Scientist: The target is a BPSL0067 family protein from Pseudoduganella aquatica: MPYTYSKVDDLQKTDMVGSHQCVALVQVYAGAPSTLAWRKGDDVVGNAAIKKGTAIATFIDAKYPNRSTGNHAAFYLKDGVGGIYIMDQWKTKPGGKVSSRFIPRLGKHKKGRFIRPSNNADAYSIIE

The starting nanobody, numbered sequentially along its chain, is: EVQLVESGGGLVQAGGSLRLSCVASGITVEDALLAWYRQPPGNERDWVATIFRRRTFYADSVKGRFTVSRDNAKNTLYLQMNSLEPEDTATYYCWDMDRQIWGQGTLVTVSS

Structure prediction before any mutation:
């Protein structure tokens, strides 16, 4: 069951929440549990059923790793041409506020891992 | 130390053209994931264009009018802006998405 926050547009330019890490945003506003409990749902790109405000993340082996780099969580906003728009935070985000941004589709390396997963729309799946 | 320095902004009449530059140091633009954003007066920064290797991506509002490109020998990112409209008035920023580094911006004012 996805975690959603229907008022996601109201988060633009608001103060960061929790630890100010990316996961805290979806935990505080959408009630997402501890990252150890997250399950990889459907891919975001090409998903006609996804709703604005759905919590999404990058996954490795169907789990959200607790690593310093290469993983990210956000709210899905909408599709764009060649990518998606998301609402996110992270501790050192320029401007210091929750804000939206565009994430392009970058595909995978020849070895099958996503290119720059945190900045690659293809790497995102619904948090369940 | 990584720096991005924008230039080329100014005052232009509607229908005109400008070319913005973003000179990078401390990174190689050829390998970077770079974007242009703009901040209209009193508004949020809005995405304009992204470039990664041979691929370019554009916001709907600028598609067909703006072209992002780079010159690897000069380590410079460009934004060619044609058919400018008053709604294009903003401070334009270049951004290294992975390193999370912004330039200081260059102001573009489009008069009617």
């Amino acid at each position: 069951m996805p975690y959603t926050y229907s008022k996601v547009d109201d988060l633009q330019k608001t103060d960061m929440v929790g630890s100010h890490q990316c996961v805290a945003l979806v935990q505080v506003y959408a009630g997402a549990p501890s990252t150890l409990a997250w399950r990889k749902g459907d891919d975001v790109v090409g998903n006609a059923a996804i709703k604005k405000g759905t919590a999404i993340a990058t996954f490795i082996d169907a789990k959200y790793p607790n690593r310093s780099t290469g993983n990210h969580a956000a709210f899905y906003l909408k599709d764009g041409v060649g990518g998606i728009y998301i609402m996110d935070q992270w501790k050192t985000k320029p401007g210091g506020k929750v804000s939206s941004r565009f994430i392009p589709r970058l595909g995978k390396h020849k070895k099958g891992r996503f290119i720059r997963p945190s900045n690659n729309a293809d790497a995102y799946s619904i948090i369940e | 130390e990584v720096q991005l320095v924008e230039s080329g902004g100014g005052l232009v009449q509607a229908g005109g053209s400008l070319r913005l530059s973003c000179v990078a140091s401390g990174i190689t633009v050829e390998d970077a994931l770079l974007a242009w954003y703009r901040q209209p007066p009193g508004n949020e920064r809005d995405w304009v264009a992204t470039i990664f290797r041979r691929r370019t991506f554009y916001a709907d509002s600028v598609k067909g009018r703006f072209t992002v490109s780079r010159d690897n020998a000069k380590n410079t990112l460009y934004l060619q802006m044609n058919s400018l409209e008053p709604e294009d008035t903003a401070t334009y920023y270049c951004w290294d998405m992975d390193r999370q580094i912004w330039g200081q911006g260059t102001l573009v004012t489009v008069s009617s």

What is the site like?

Colleague: It spans target strands carrying Tyr85, Phe102 and Pro104, and loops carrying Trp90, Leu106, Arg116 and Asn119. All three binder CDRs and some framework residues touch it. Structures and outcomes here are model predictions, so experiments could show something different.

Scientist: What do p.Leu33Val in CDR1 and p.Arg55Lys in CDR2 do?

Colleague: The mutant ranks far worse. In the parent, Leu33 rests against target Asn119 and Arg55 hydrogen-bonds to the target's Leu106 backbone. Both replacements are shorter, but without a reliable pose their contacts are unknown.

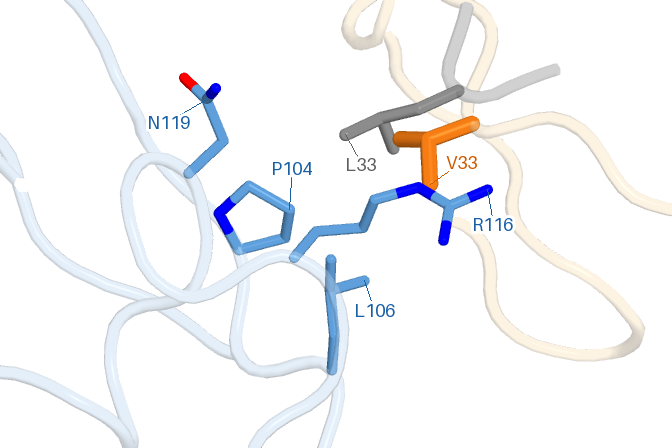
The p.Leu33Val change near target Leu106 and Asn119, with the old side chain gray, the new orange and target residues blue. Only one of the repeated predictions is pictured each time, with dashes for its possible hydrogen bonds; a bond that most other predictions lack is treated as absent in the text.

Scientist: And p.Thr50Ser with p.Phe57Asn, in CDR2?

Colleague: The modelled interaction gets much weaker, with no dependable placement. Thr50 only grazes the target, whereas Phe57 covers target Gly82, Phe102 and Pro104. Small, polar asparagine plausibly suits that nonpolar patch poorly.

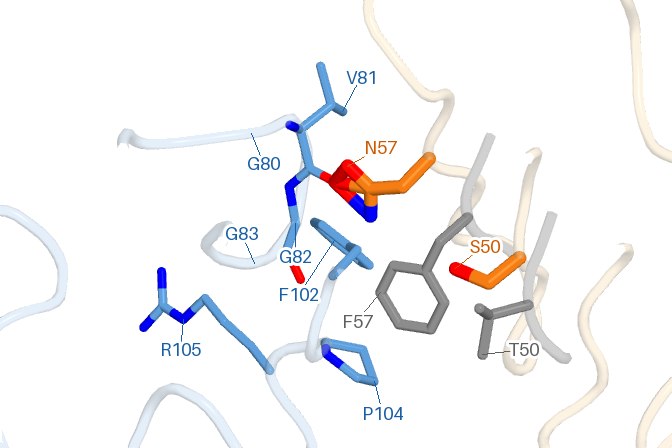
Changes p.Phe57Asn and p.Thr50Ser beside target Gly82, Phe102 and Pro104.

Scientist: What about p.Asp31Gly in CDR1, with p.Phe52Ser and p.Phe57Tyr in CDR2?

Colleague: That ranks far worse, and its pose is uncertain. Tyrosine keeps the ring at 57, but serine removes the one lying against target Leu106, Ile115 and Arg116. Glycine might also loosen the backbone that bonds to target Arg116.

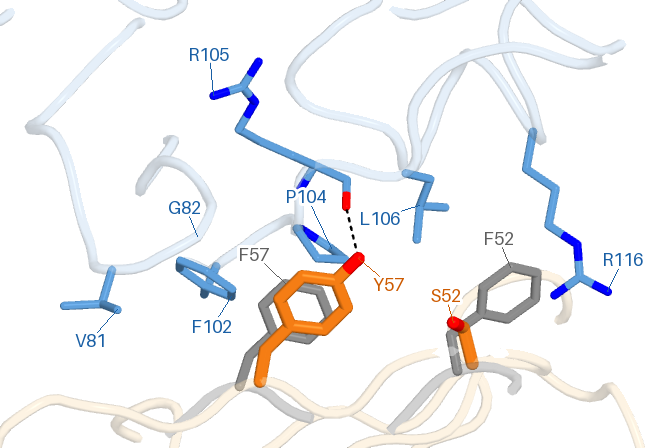
Changes p.Phe57Tyr and p.Phe52Ser near target Phe102, Leu106 and Arg116.

Scientist: Suppose p.Arg55Tyr joins the CDR3 changes p.Met97Ile and p.Asp98Asn?

Colleague: Again the modelled interaction is much weaker, without a trustworthy pose. Met97 and Asp98 both meet target Asn119, and Asp98 forms a salt bridge with target Arg116. Neutral asparagine cannot keep that bridge, one possible cause.

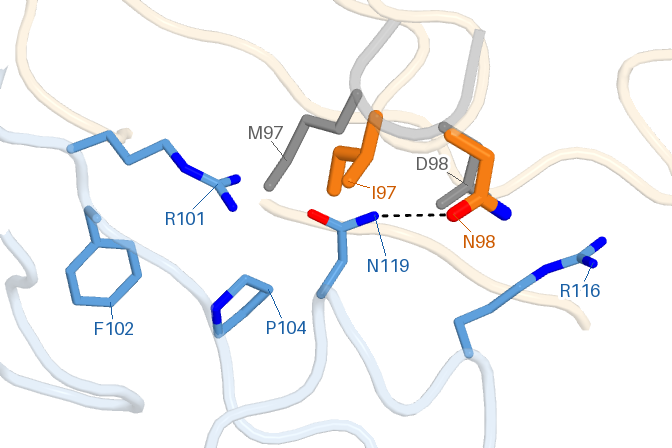
Changes p.Asp98Asn and p.Met97Ile near target Arg116 and Asn119.

Scientist: How do p.Arg54Glu and p.Phe57Trp fare in CDR2?

Colleague: They rank far better, and this mutant becomes the parent. Trp57 keeps phenylalanine's contacts, reaches target Leu106 and hydrogen-bonds to the target's Gly82 backbone, as its larger ring and NH allow. Neither residue at 54 makes steady contact, although the charge reversal could help near a site rich in arginine.

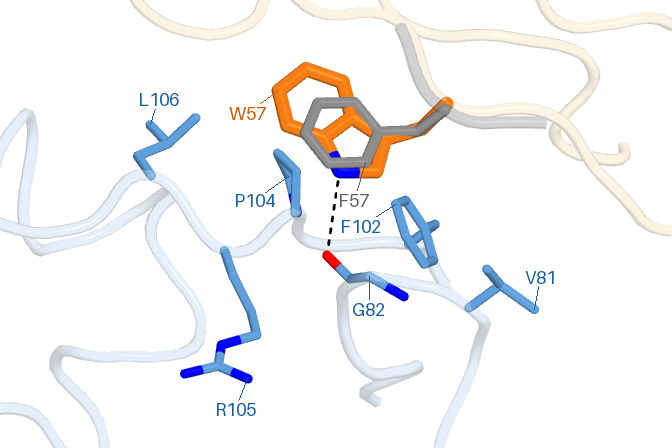
The p.Phe57Trp change among target Gly82, Phe102, Pro104 and Leu106.

Scientist: What happens with p.Thr50Arg, plus p.Trp95Asn and p.Asp98Glu in CDR3?

Colleague: The ranking is far worse, and no convincing pose emerges. Asparagine removes the ring pressed against target Trp90 and Arg101, arginine puts bulk and charge near target Pro104, and glutamate lengthens the partner of target Arg116. Any could contribute.

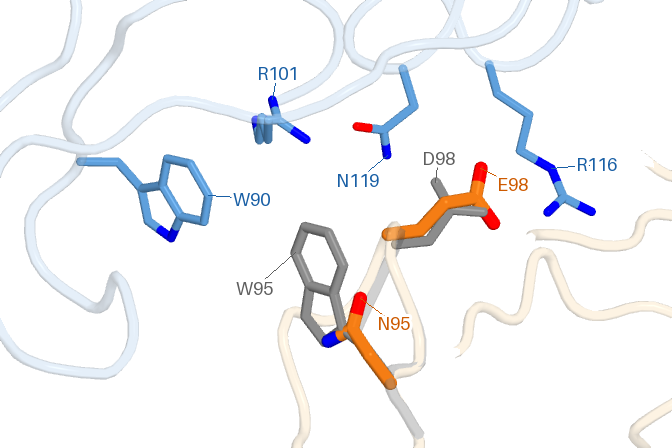
Changes p.Asp98Glu and p.Trp95Asn laid onto the parent's pose, near target Trp90, Arg101 and Arg116.

Scientist: And p.Asp31Glu, p.Leu33Ile and p.Asp98Ser?

Colleague: This mutant ranks far worse. Glu31 retains the backbone bond to target Arg116, while Ile33 shifts from target Asn119 toward that arginine and binder Phe52 loses touch with it. Ser98 hydrogen-bonds to both target residues but supplies no salt bridge, suggesting that charge matters.

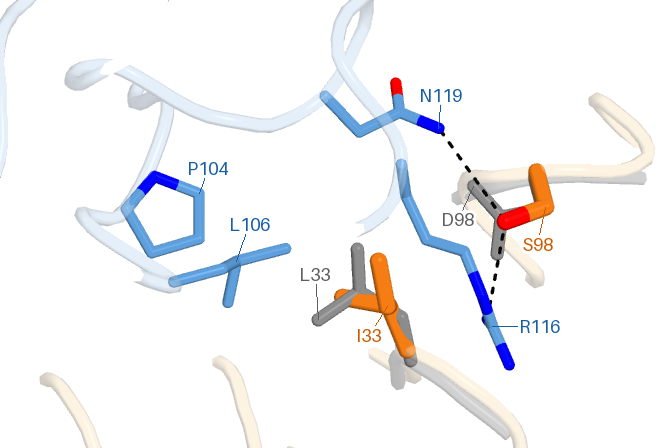
Changes p.Leu33Ile and p.Asp98Ser near target Leu106, Arg116 and Asn119.

Scientist: What comes of p.Trp57Met with p.Met97Ser?

Colleague: A much weaker modelled interaction. Met57 still meets target Phe102 and Pro104 but gives up Gly82 and Leu106. Ser97 hardly reaches target Asn119, and binder Asp98 loses its hydrogen bond there. Both smaller side chains seem to cover too little.

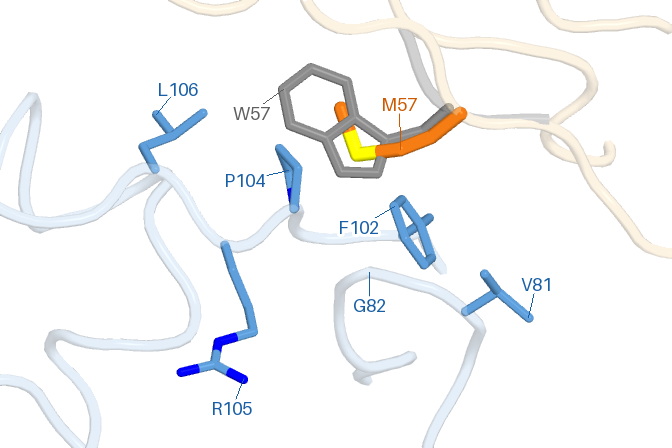
The p.Trp57Met change beside target Gly82, Phe102, Pro104 and Leu106.

Scientist: How about p.Phe52Gln with p.Trp57Phe?

Colleague: It ranks far worse, with the placement unresolved. Glutamine brings a polar amide to target Leu106 and Ile115, where a ring lies in the parent, and phenylalanine lacks tryptophan's donor for the target's Gly82 backbone.

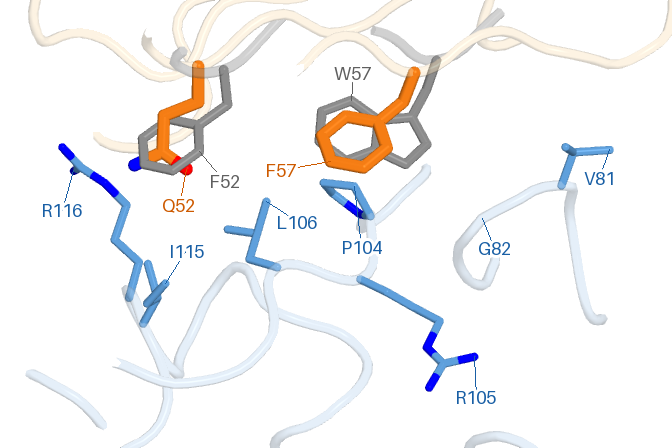
Changes p.Trp57Phe and p.Phe52Gln near target Gly82, Leu106 and Ile115.

Scientist: And p.Phe52Leu with p.Gln100Tyr in CDR3?

Colleague: The ranking is essentially unchanged, so the parent stays. Leu52 keeps only target Leu106, losing Ile115 and Arg116. Tyr100 lies against target Trp90 without glutamine's hydrogen bonds to Trp90 and Thr92. The contacts don't explain why these losses are tolerated.

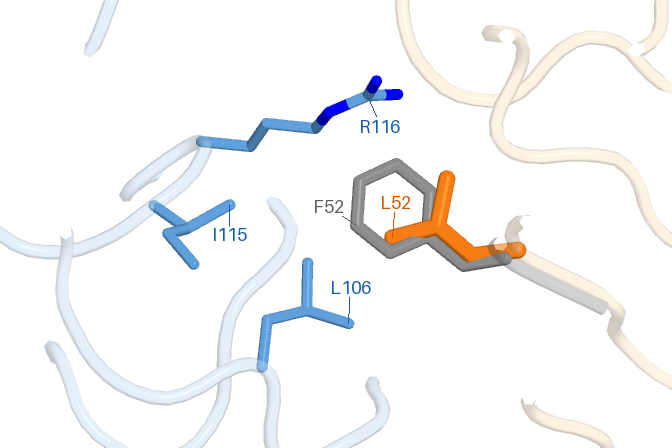
The p.Phe52Leu change near target Leu106, Ile115 and Arg116.

Scientist: What do p.Trp57Tyr and p.Gln100Asp give?

Colleague: The modelled interaction gets stronger, and both carry forward. Tyr57 loses target Leu106 and trades the backbone bond at Gly82 for one at Arg105. Asp100 keeps glutamine's bonds to target Trp90 and Thr92, perhaps as a better acceptor. Binder Arg45 also gains contact with target Pro94, so the credit is unclear.

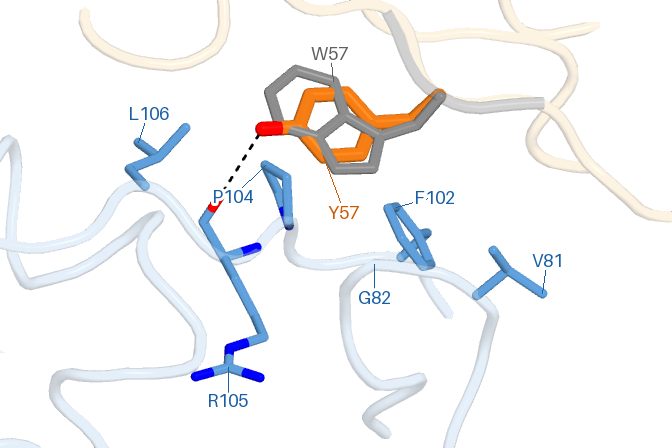
The p.Trp57Tyr change beside target Gly82, Pro104 and Arg105.

Scientist: What about p.Arg55Gly with p.Met97Glu?

Colleague: Together they rank far worse, leaving no credible pose. Glycine removes the side chain lying on target Leu106, and glutamate puts a charge where methionine fits against target Asn119. This mutant cannot separate the two.

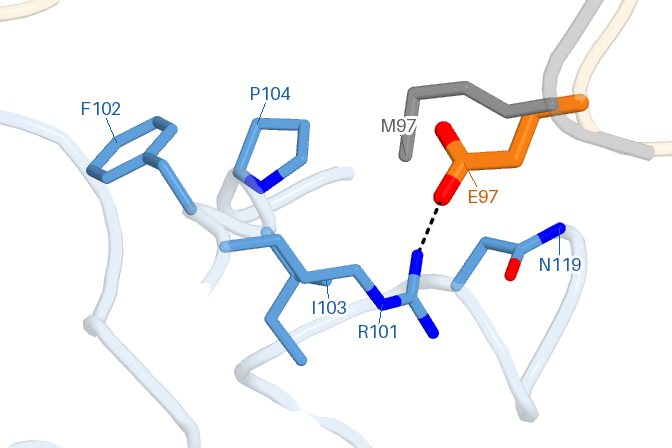
The p.Met97Glu change near target Arg101 and Asn119.

Scientist: And p.Arg55Gln, p.Tyr57Leu and p.Met97Leu?

Colleague: The modelled interaction gets weaker. Gln55 bonds to the target backbone at Arg105 instead of Leu106. Leu57 and Leu97 preserve the packing but lose their hydrogen bonds, to target Arg105 and Asn119 respectively. Nonpolar bulk alone may be insufficient.

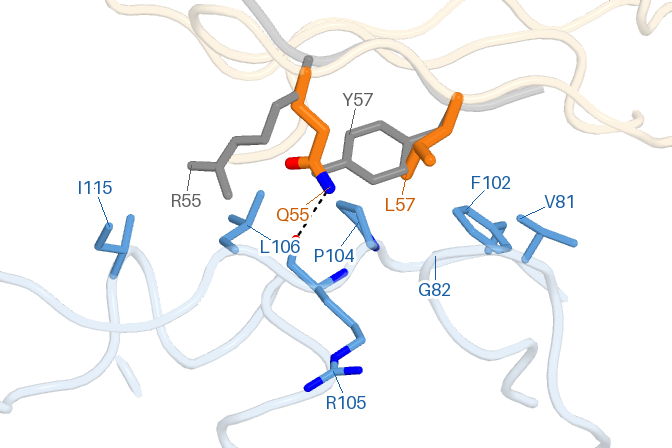
Changes p.Tyr57Leu and p.Arg55Gln near target Pro104, Arg105 and Leu106.

Scientist: How does p.Leu33Ser with p.Asp98Ser fare?

Colleague: It ranks far worse and cannot be placed with confidence. Serine offers little to replace Leu33 against target Leu106 and Asn119, and the charge facing target Arg116 disappears again.

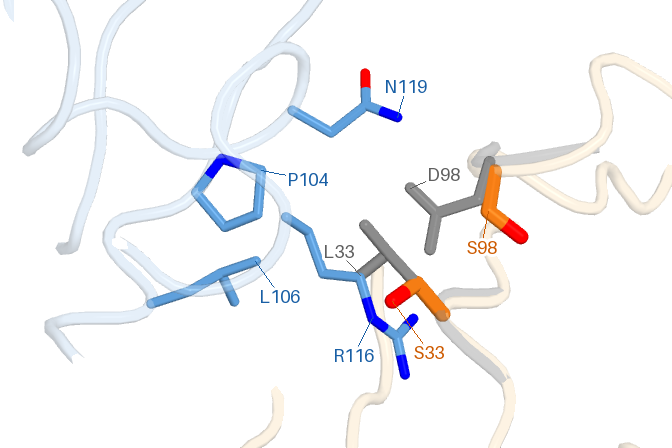
Changes p.Asp98Ser and p.Leu33Ser laid onto the parent's pose, near target Leu106, Arg116 and Asn119.

Scientist: What of p.Thr50Ile, p.Arg55Gly and p.Tyr57Trp?

Colleague: This mutant ranks better and becomes the parent. Ile50 packs against target Phe102 and Pro104, which threonine only brushes, plausibly filling a nonpolar gap. Trp57 regains target Leu106 and the Gly82 backbone bond. Gly55 has no lasting contact, so arginine's grip on target Leu106 is dispensable in this combination.

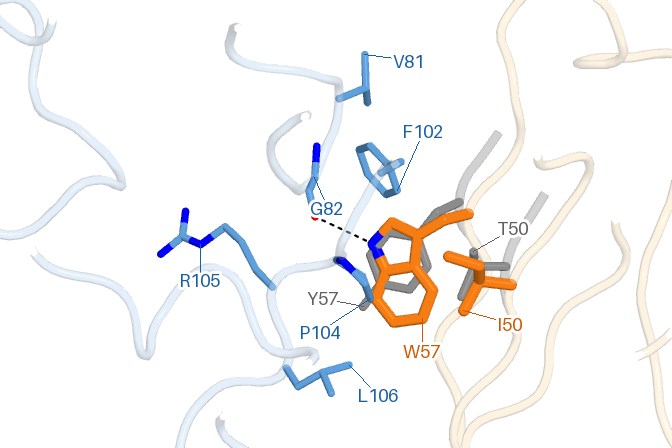
Changes p.Tyr57Trp and p.Thr50Ile beside target Gly82, Phe102, Pro104 and Leu106.

Scientist: And p.Ile50Thr with p.Met97Glu?

Colleague: The modelled interaction weakens greatly. Thr50 loses target Phe102 and scarcely meets Pro104. Glu97 leaves target Asn119 for a salt bridge with Arg101, and binder Asp31 gains one with target Arg116. The new charge pairs apparently don't repay the lost packing.

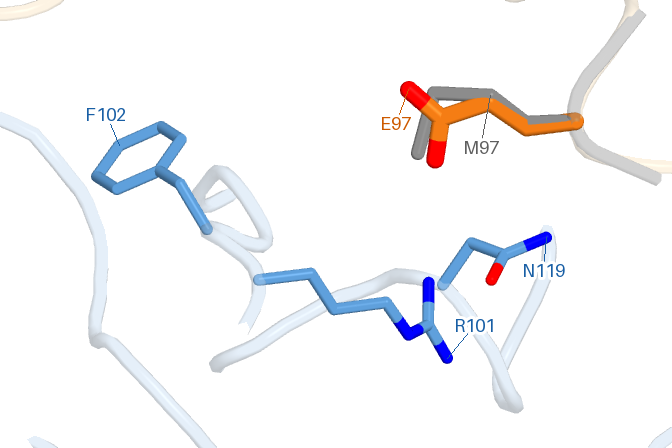
The p.Met97Glu change near target Arg101, Phe102 and Asn119.

Scientist: What about p.Leu33Ile, p.Phe52His and p.Asp100Glu?

Colleague: They rank far worse. Ile33 again trades target Asn119 for Arg116. His52 hydrogen-bonds to that arginine but loses target Ile115, while Glu100 keeps aspartate's contacts. The shifts at 33 and 52 are the likelier causes, though neither is isolated.

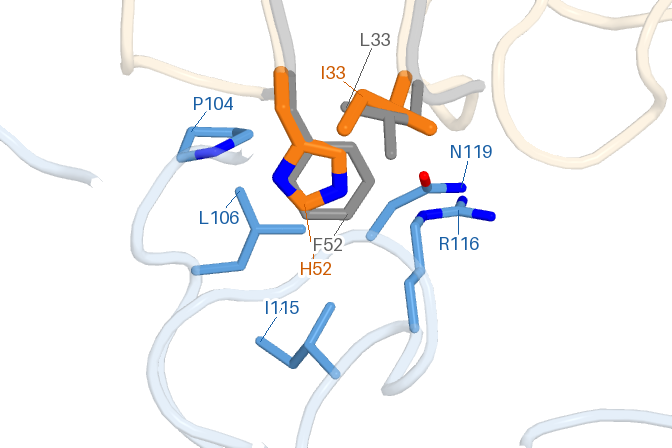
Changes p.Phe52His and p.Leu33Ile near target Leu106, Ile115, Arg116 and Asn119.

Scientist: Which design ranks best overall?

Colleague: The one carrying p.Thr50Ile, p.Arg54Glu, p.Arg55Gly, p.Phe57Trp and p.Gln100Asp. It ranks far better than the start, with a confidently predicted interface: EVQLVESGGGLVQAGGSLRLSCVASGITVEDALLAWYRQPPGNERDWVAIIFREGTWYADSVKGRFTVSRDNAKNTLYLQMNSLEPEDTATYYCWDMDRDIWGQGTLVTVSS

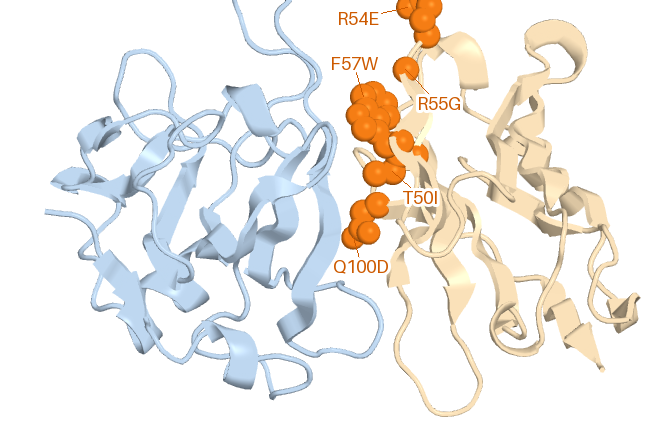
The final complex, with the target pale blue, the binder pale orange and side chains differing from the start as orange spheres.

Scientist: So what does this target want from a binder?

Colleague: The predictions favor nonpolar cover over target Phe102, Pro104 and Leu106: isoleucine at binder 50, phenylalanine or perhaps leucine at 52, and an aromatic hydrogen-bond donor, tryptophan or tyrosine, at 57. They favor binder Leu33 and Met97 against target Asn119, Asp98 paired with target Arg116, and Trp95 and Asp100 at target Trp90. Framework Trp47 stays against target Tyr85 and Phe102, though no mutant tests it.

They argue against polar replacements at binder 33, 52 and 97, shortening or branching at 33, nonaromatic residues at 57, and neutralizing 98. Since every mutant combines changes, each preference remains an inference.